Biochemist: The target is a plasmid stabilization protein from Sphingomonadales, with this sequence: MGYRIVVTPEARDQLDAIYDYIAYAATPDIARQFTDGIVDRLAMLTDYPRTGSPRHDLRPGLRTLAYRRRVTIAFMVEEAAVVVIGFYYGGQDFETMLRDEQS

The starting nanobody, numbered sequentially along its chain, is: DVQLVESGGGLVQPGGSLRLSCAASGFIFRLPTMGWFRQAPGKEREFIGAIDGINGRTFYAISEKGRFTISRDNSKNTLYLQMNSLRPEDTAVYYCAKLRGLDVDSAEDYDYWGQGTLVTVSS

Predicted structure:
């Protein structure tokens, strides 16, 4: 069996917001097709969890994957799970949002 | 607003079959795991099975012995439970539910529930 895909509550809210934005700007059918494509891309992480780009420069263990040059999918690969921590639509400065903060 | 509406329940003779439906709205249907539970009078809700929304993998309670099949139609945001070889002990209210937590078979980990549909198996 492949990796379990876990979407955090914050990431879930972000994808809902992307859906709502596209549904308002275009149509619900277009929004649904777009988010279905994102879910299909997430399903690939079950078997290919180390796809996309490692972004240790932003946060230790972070990986990112682009969807149609419009959404960045941010995730981390754990022992038996891929944890999706964010979805960032094209106009967002996702690098600033994901950058590890001083502590 | 998240809504889950079950349908397809009714009276069926032992050995018969029913297909239950769960129409979902108010969330991205393919994102969460969706589950089926049932509750007979005076008993706790019992896990039947679930389907992972992202990869479509199914999980079943061992007690069902292969009589029940979970499927879905993503174009209609609808979850199905096909029940075969029905027995009087299958009489219960059947619920679909949306998983929030991690434990697929724990009712406490589901955050939204339908109102239920009654299945009665009787001669």
């Amino acid at each position: 069996m492949g990796y379990r895909i876990v979407v955090t509550p914050e990431a879930r809210d972000q994808l809902d917001a992307i859906y709502d934005y596209i549904a308002y700007a275009a149509t619900p059918d277009i929004a649904r097709q777009f988010t279905d494509g994102i879910v299909d891309r997430l399903a690939m992480l079950t078997d290919y969890p180390r796809t996309g780009s490692p972004r240790h420069d932003l946060r230790p263990g972070l990986r990112t994957l682009a969807y149609r040059r419009r959404v960045t999918i941010a995730f981390m690969v754990e022992e038996a799970a891929v944890v999706v921590i964010g979805f960032y639509y094209g106009g967002q400065d996702f690098e600033t949002m994901l950058r590890d903060e001083q502590s | 607003d998240v809504q889950l509406v079950e349908s397809g329940g009714g009276l069926v003779q032992p050995g018969g079959s029913l297909r239950l439906s769960c129409a979902a709205s108010g969330f991205i249907f393919r994102l969460p795991t969706m589950g089926w539970f049932r509750q007979a009078p005076g008993k706790e809700r019992e896990f039947i099975g679930a389907i992972d929304g992202i990869n479509g993998r199914t999980f079943y309670a061992i007690s069902e012995k292969g009589r029940f099949t979970i499927s879905r139609d993503n174009s209609k945001n609808t979850l199905y439970l096909q029940m075969n070889s029905l027995r009087p002990e299958d009489t219960a209210v059947y619920y679909c539910a949306k998983l929030r937590g991690l434990d697929v078979d724990s009712a406490e980990d589901y955050d939204y529930w339908g109102q239920g549909t009654l299945v009665t198996v009787s001669s």

Structural biologist: Every structure and binding outcome here is predicted from a modelled interface, not measured.

Biochemist: The binder's Leu102, in CDR3, has no stable target contact. Does mutating leucine 102 to arginine affect predicted binding at all?

Structural biologist: Yes, it strengthens predicted binding, and this mutant becomes the parent. Arginine forms a salt bridge with the target's Glu78, lies against Val6 and makes a backbone hydrogen bond with Arg4. Its length and charge probably put an idle position to use.

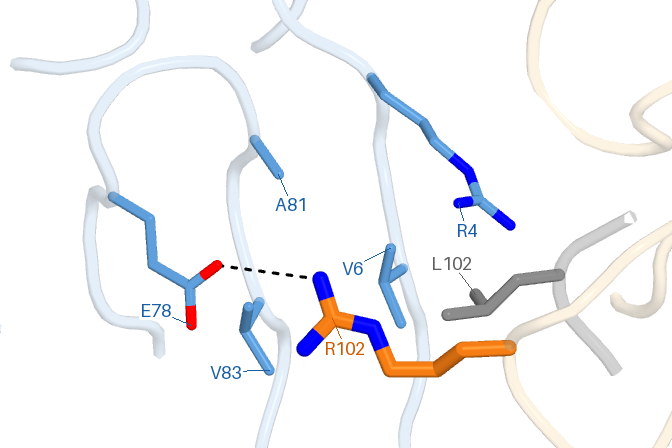
Leucine 102 to arginine, with the old side chain gray, the new one orange, and target residues including Arg4, Val6 and Glu78 blue. Here and below, any dashes link polar atoms that lie close in one sampled model; only those that persist from model to model count as bonds in the text.

Biochemist: In CDR3, Arg100 touches target Pro9 and makes a backbone hydrogen bond with Arg12. Is the arginine 100 to lysine mutant predicted to bind less well than the parent?

Structural biologist: Yes, far weaker binding is expected. Lysine holds no steady contact, the binder shifts, and its Leu99 and Arg102 lose their backbone hydrogen bonds to the target. Positive charge alone seems insufficient.

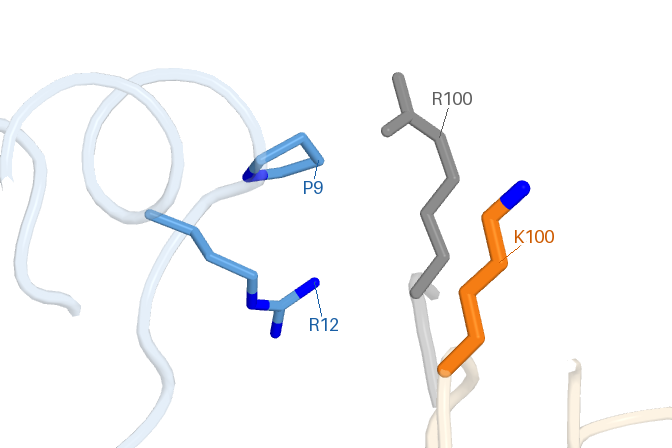
Arginine 100 to lysine, beside target Pro9 and Arg12.

Biochemist: The binder's Arg102 engages target Arg4, Val6 and Glu78. Does arginine 102 to tyrosine improve modelled affinity?

Structural biologist: No, predicted affinity drops. Tyrosine rests on target Val6 and Pro9, and binder Arg100 gains a salt bridge with target Asp13, but that apparently cannot replace the bonds to Glu78 and Arg4.

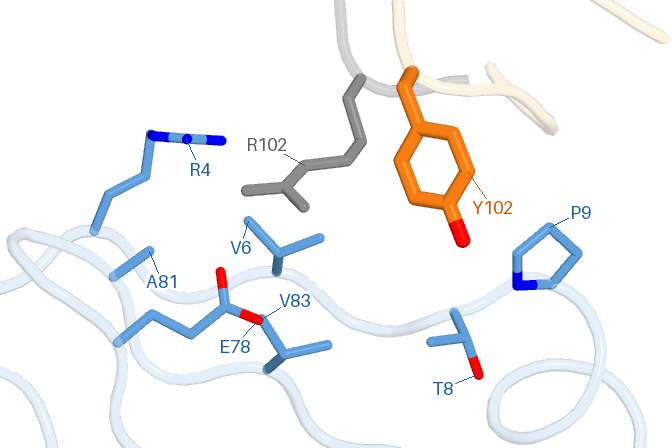
Arginine 102 to tyrosine, with target Arg4, Val6, Pro9 and Glu78.

Biochemist: Pro32, in CDR1, only grazes target Arg12. Does proline 32 to asparagine change anything?

Structural biologist: Yes, it greatly weakens predicted binding, leaving no reliable placement for the binder. With so little direct contact, proline may matter by shaping the loop.

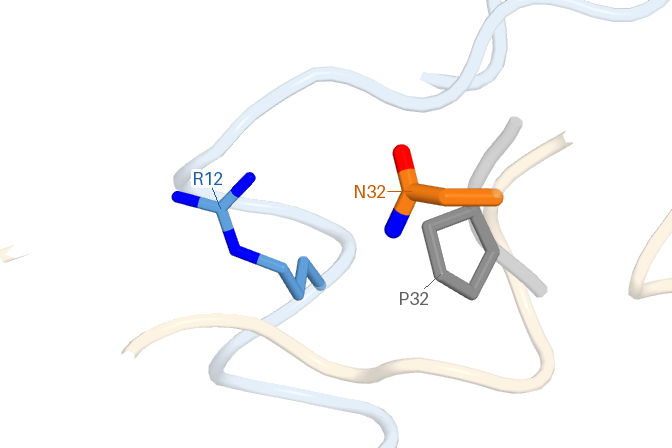
Proline 32 to asparagine, near target Arg12.

Biochemist: Ile54, in CDR2, sits among target Ile5, Val39, Leu42 and Ala43. Would you expect isoleucine 54 to methionine to weaken binding?

Structural biologist: Yes, a large loss is predicted. Methionine keeps the other contacts but loses Ala43, and binder Arg102 loses its bond to target Arg4. This hydrophobic patch probably suits a compact, branched side chain better than a long, flexible one.

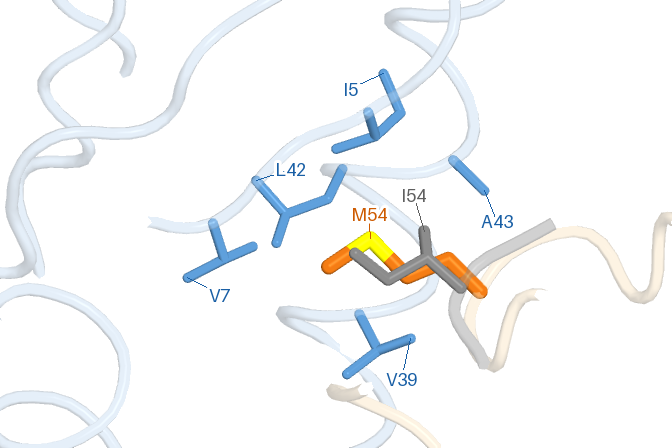
Isoleucine 54 to methionine, among target Ile5, Val39, Leu42 and Ala43.

Biochemist: Ile28, in CDR1, contacts target Leu15, Tyr19 and Thr35. Does isoleucine 28 to valine raise predicted affinity?

Structural biologist: No, modelled affinity falls. Valine keeps those partners and adds packing and a backbone hydrogen bond with target Asp16. However, binder Arg30 loses its salt bridge to target Asp36, and binder Arg102 its bond to target Arg4. The shorter side chain may settle closer at the expense of contacts elsewhere.

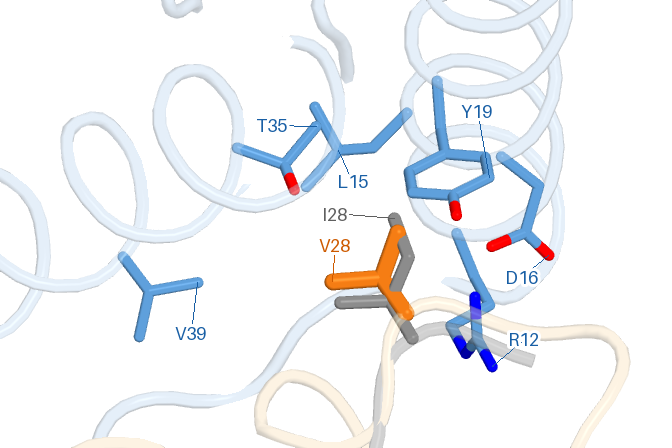
Isoleucine 28 to valine, with target Leu15, Asp16, Tyr19 and Thr35.

Biochemist: Leu31, in CDR1, lies against Arg12 and Leu15 on a target helix. Does leucine 31 to aspartate affect computed binding?

Structural biologist: Yes, predicted binding is much weaker, with no dependable bound arrangement. The likely cost is replacing hydrophobic packing with a charge that prefers water.

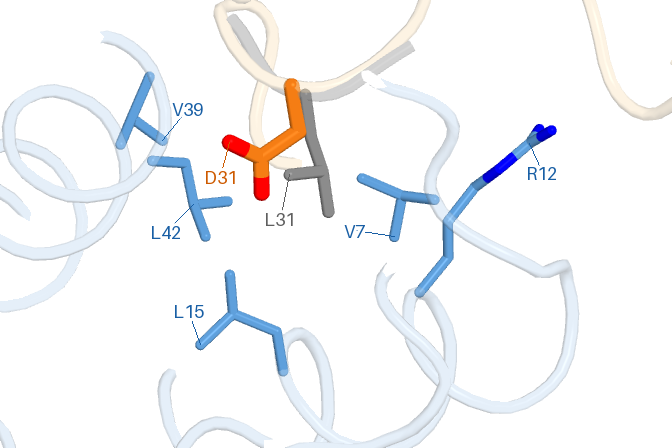
Leucine 31 to aspartate, overlaid on the parent's pose near target Arg12 and Leu15.

Biochemist: At the CDR3 contact with target Pro9 and Arg12, would the arginine 100 to proline mutant be expected to bind less well?

Structural biologist: Yes, far weaker binding is predicted, and the binder's position becomes uncertain. Proline removes the long side chain and restricts the backbone, either of which could disrupt this contact.

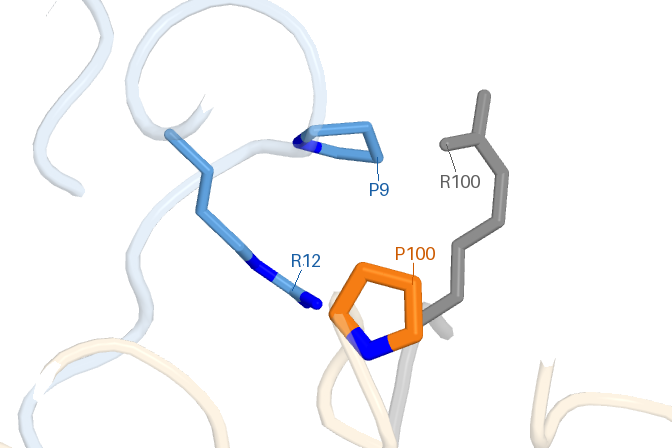
Arginine 100 to proline, overlaid on the parent's pose beside target Pro9 and Arg12.

Biochemist: Asp52, in CDR2, just brushes target Ile5. Is aspartate 52 to phenylalanine predicted to improve affinity?

Structural biologist: No, computed affinity drops. The ring does lie against target Arg4, so the contacts don't explain the loss.

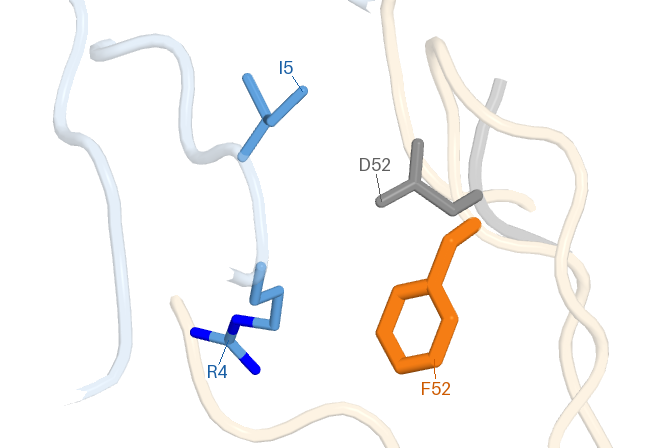
Aspartate 52 to phenylalanine, near target Arg4 and Ile5.

Biochemist: Lys98, in CDR3, sits near target Arg12, another positive charge. Does lysine 98 to proline make a difference?

Structural biologist: Yes, it sharply weakens predicted binding, and no convincing complex emerges. Any relief from repulsion is probably outweighed by distortion at the base of the loop.

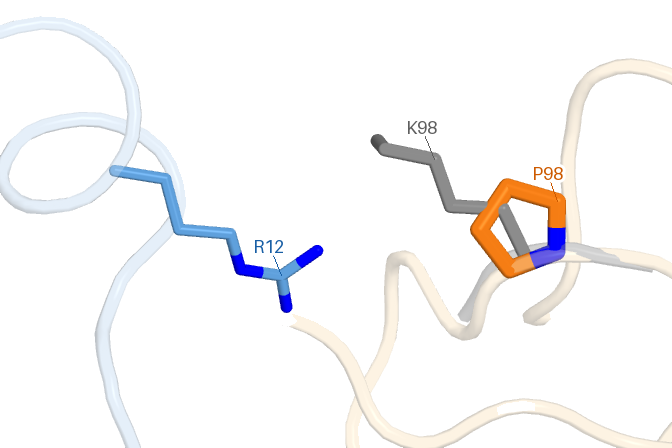
Lysine 98 to proline, overlaid on the parent's pose near target Arg12.

Biochemist: In CDR1, Pro32 lightly touches target Arg12. Is the proline 32 to glutamate mutant predicted to bind less well than the parent?

Structural biologist: Yes, much weaker binding is expected. The binder cannot be placed with confidence, despite offering Arg12 an opposite charge. That again suggests a structural role for proline.

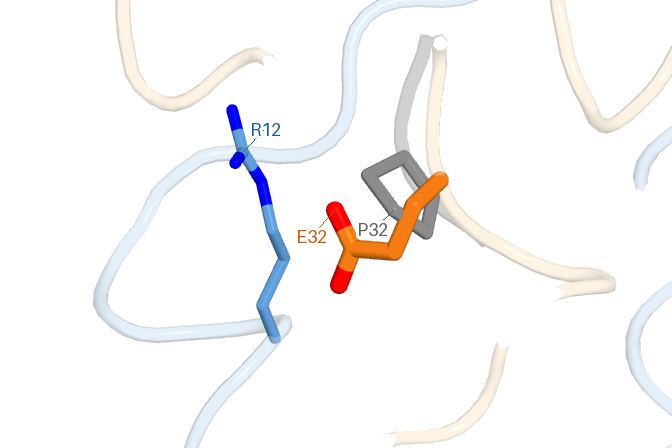
Proline 32 to glutamate, overlaid on the parent's pose beside target Arg12.

Biochemist: Does arginine 102 to isoleucine, where CDR3 meets target Arg4, Val6 and Glu78, increase computed affinity?

Structural biologist: No, predicted affinity decreases. Isoleucine only skims Arg4, presumably lacking the reach and charge to engage Glu78.

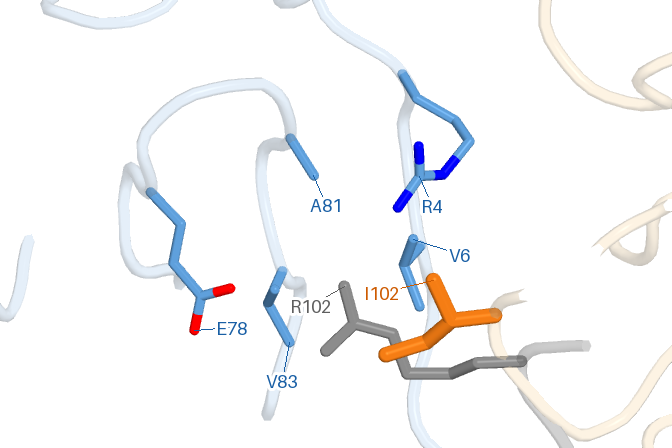
Arginine 102 to isoleucine, with target Arg4, Val6 and Glu78.

Biochemist: Asn55, in CDR2, makes marginal contact with target Tyr3 and Thr46. Does asparagine 55 to valine do anything to modelled binding?

Structural biologist: Yes, it strengthens predicted binding, and this mutant, which retains Arg102, becomes the parent. Valine rests on target Ala43, plausibly extending the hydrophobic contact of binder Ile54. In CDR1, Ile28 gains packing and a backbone hydrogen bond with target Asp16, and Pro32 settles against target Arg12.

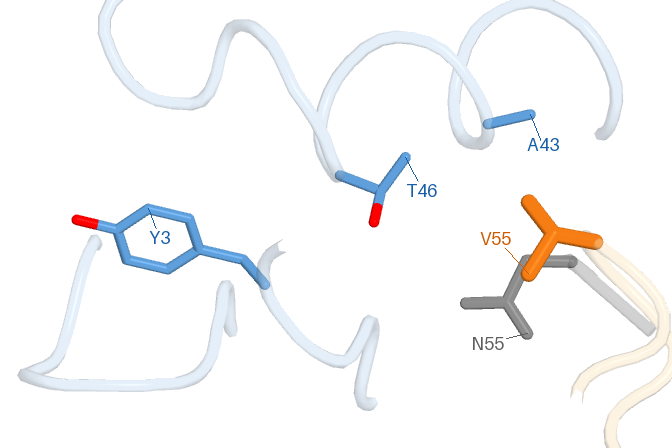
Asparagine 55 to valine, with target Tyr3, Ala43 and Thr46.

Biochemist: With binder Pro32 now against target Arg12, would the proline 32 to glutamine mutant be expected to bind less well?

Structural biologist: Yes, weaker binding is predicted. Glutamine touches Arg12 and hydrogen-bonds to it, but hydrogen bonds from binder Ile28 to target Asp16 and from framework Asn77 to target Arg32 disappear. Proline's rigidity seems worth more than the new bond.

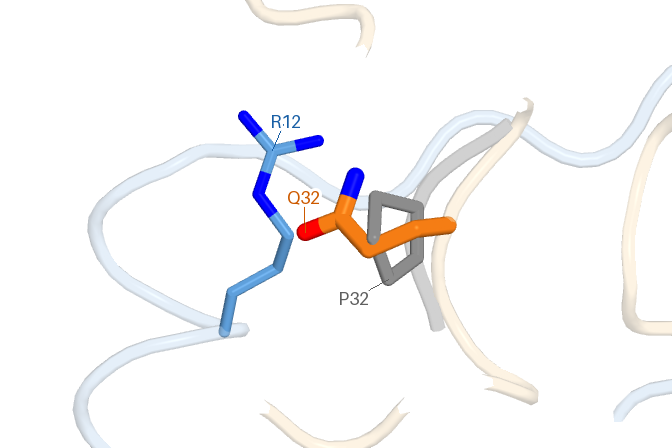
Proline 32 to glutamine, beside target Arg12.

Biochemist: Binder Arg102 still contacts target Arg4, Val6 and Glu78. Does arginine 102 to histidine improve predicted affinity?

Structural biologist: No, modelled affinity falls steeply. Only a faint contact with Val6 remains. Histidine is shorter and mostly uncharged, which probably costs it the salt bridge.

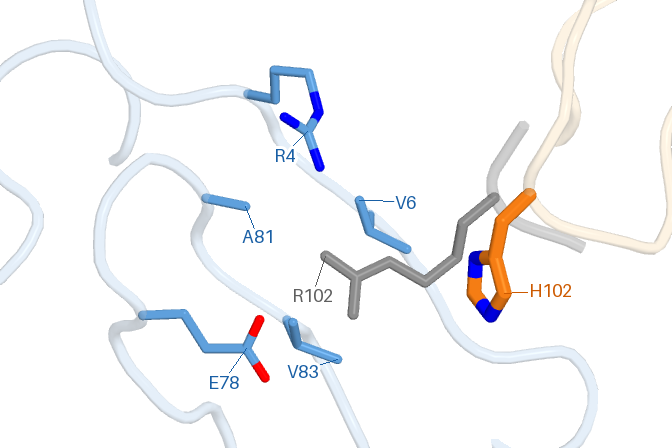
Arginine 102 to histidine, with target Arg4, Val6 and Glu78.

Biochemist: Binder Arg100 still meets target Pro9 and Arg12. Is arginine 100 to tryptophan expected to alter binding?

Structural biologist: Yes, it weakens predicted binding. Tryptophan preserves both the Pro9 packing and the backbone hydrogen bond with Arg12, so the contacts leave the drop unexplained.

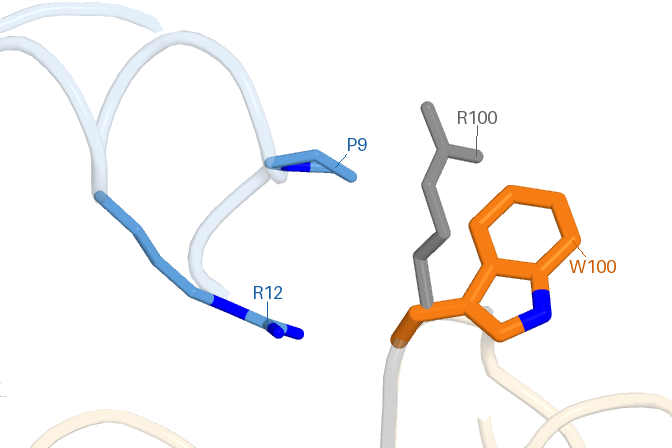
Arginine 100 to tryptophan, beside target Pro9 and Arg12.

Biochemist: In CDR1, Leu31 rests on target Arg12 and Leu15. Is the leucine 31 to phenylalanine mutant predicted to bind less well than the parent?

Structural biologist: Yes, far weaker binding is expected. The ring keeps both contacts and also reaches target Val7, Leu42 and Phe87. But binder Ile28 loses its hold on target Asp16, binder Pro32 its packing on target Arg12, and binder Arg102 comes near the like charge of target Arg4. The extra bulk may unseat its neighbours.

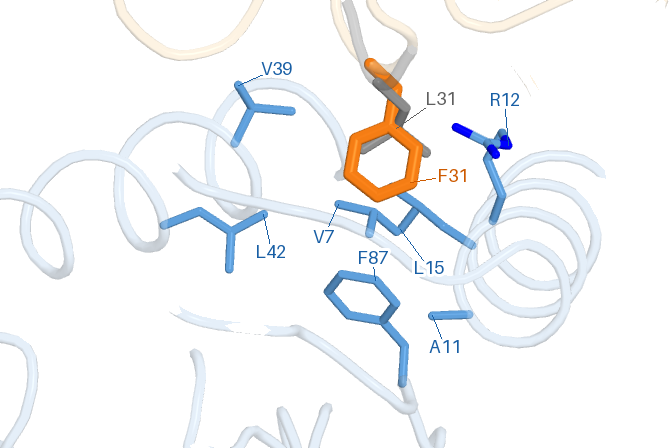
Leucine 31 to phenylalanine, among target Val7, Arg12, Leu15, Leu42 and Phe87.

Biochemist: Which design comes out best overall?

Structural biologist: The one combining leucine 102 to arginine with asparagine 55 to valine. Its predicted binding is far better than the starting design's, with moderate confidence in the modelled interface. Its sequence is: DVQLVESGGGLVQPGGSLRLSCAASGFIFRLPTMGWFRQAPGKEREFIGAIDGIVGRTFYAISEKGRFTISRDNSKNTLYLQMNSLRPEDTAVYYCAKLRGRDVDSAEDYDYWGQGTLVTVSS

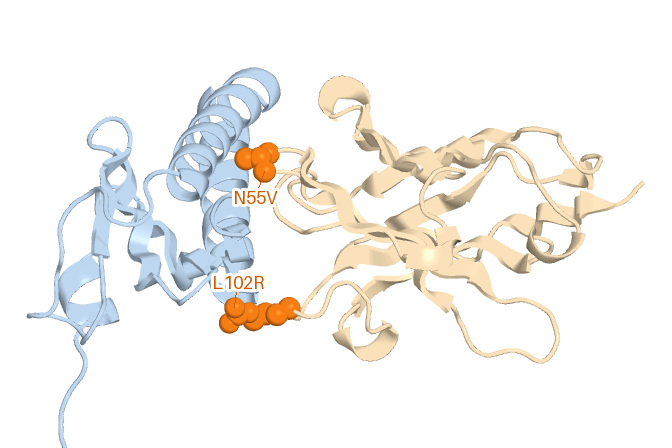
The final complex, with the target pale blue, the binder pale orange, and binder Val55 and Arg102 as orange spheres.

Biochemist: What does this target want from a binder?

Structural biologist: The predictions favor branched hydrophobic side chains of closely matched size. In CDR1, Ile28 covers target Leu15, Asp16, Tyr19 and Thr35, while Leu31 meets target Arg12 and Leu15. In CDR2, Ile54 covers target Ile5, Val39, Leu42 and Ala43, with binder Val55 alongside. Binder position 32 favors proline, probably for loop shape.

In CDR3, they favor arginine at 102, reaching target Glu78, Arg4 and Val6, and at 100, against target Pro9 and Arg12. Binder Arg30 also pairs with target Asp36 and Asp40, and framework Asn74 and Asn77 hydrogen-bond to target Arg32, though no mutant tests those positions.

On the binder, the predictions argue against aspartate or a bulky ring at 31, polar replacements at 32, phenylalanine at 52, and proline at 98 or 100. Even conservative swaps at 28, 54 and 100 fare poorly. The mutations they favor give lightly engaged positions a suitable partner while preserving the surrounding contacts.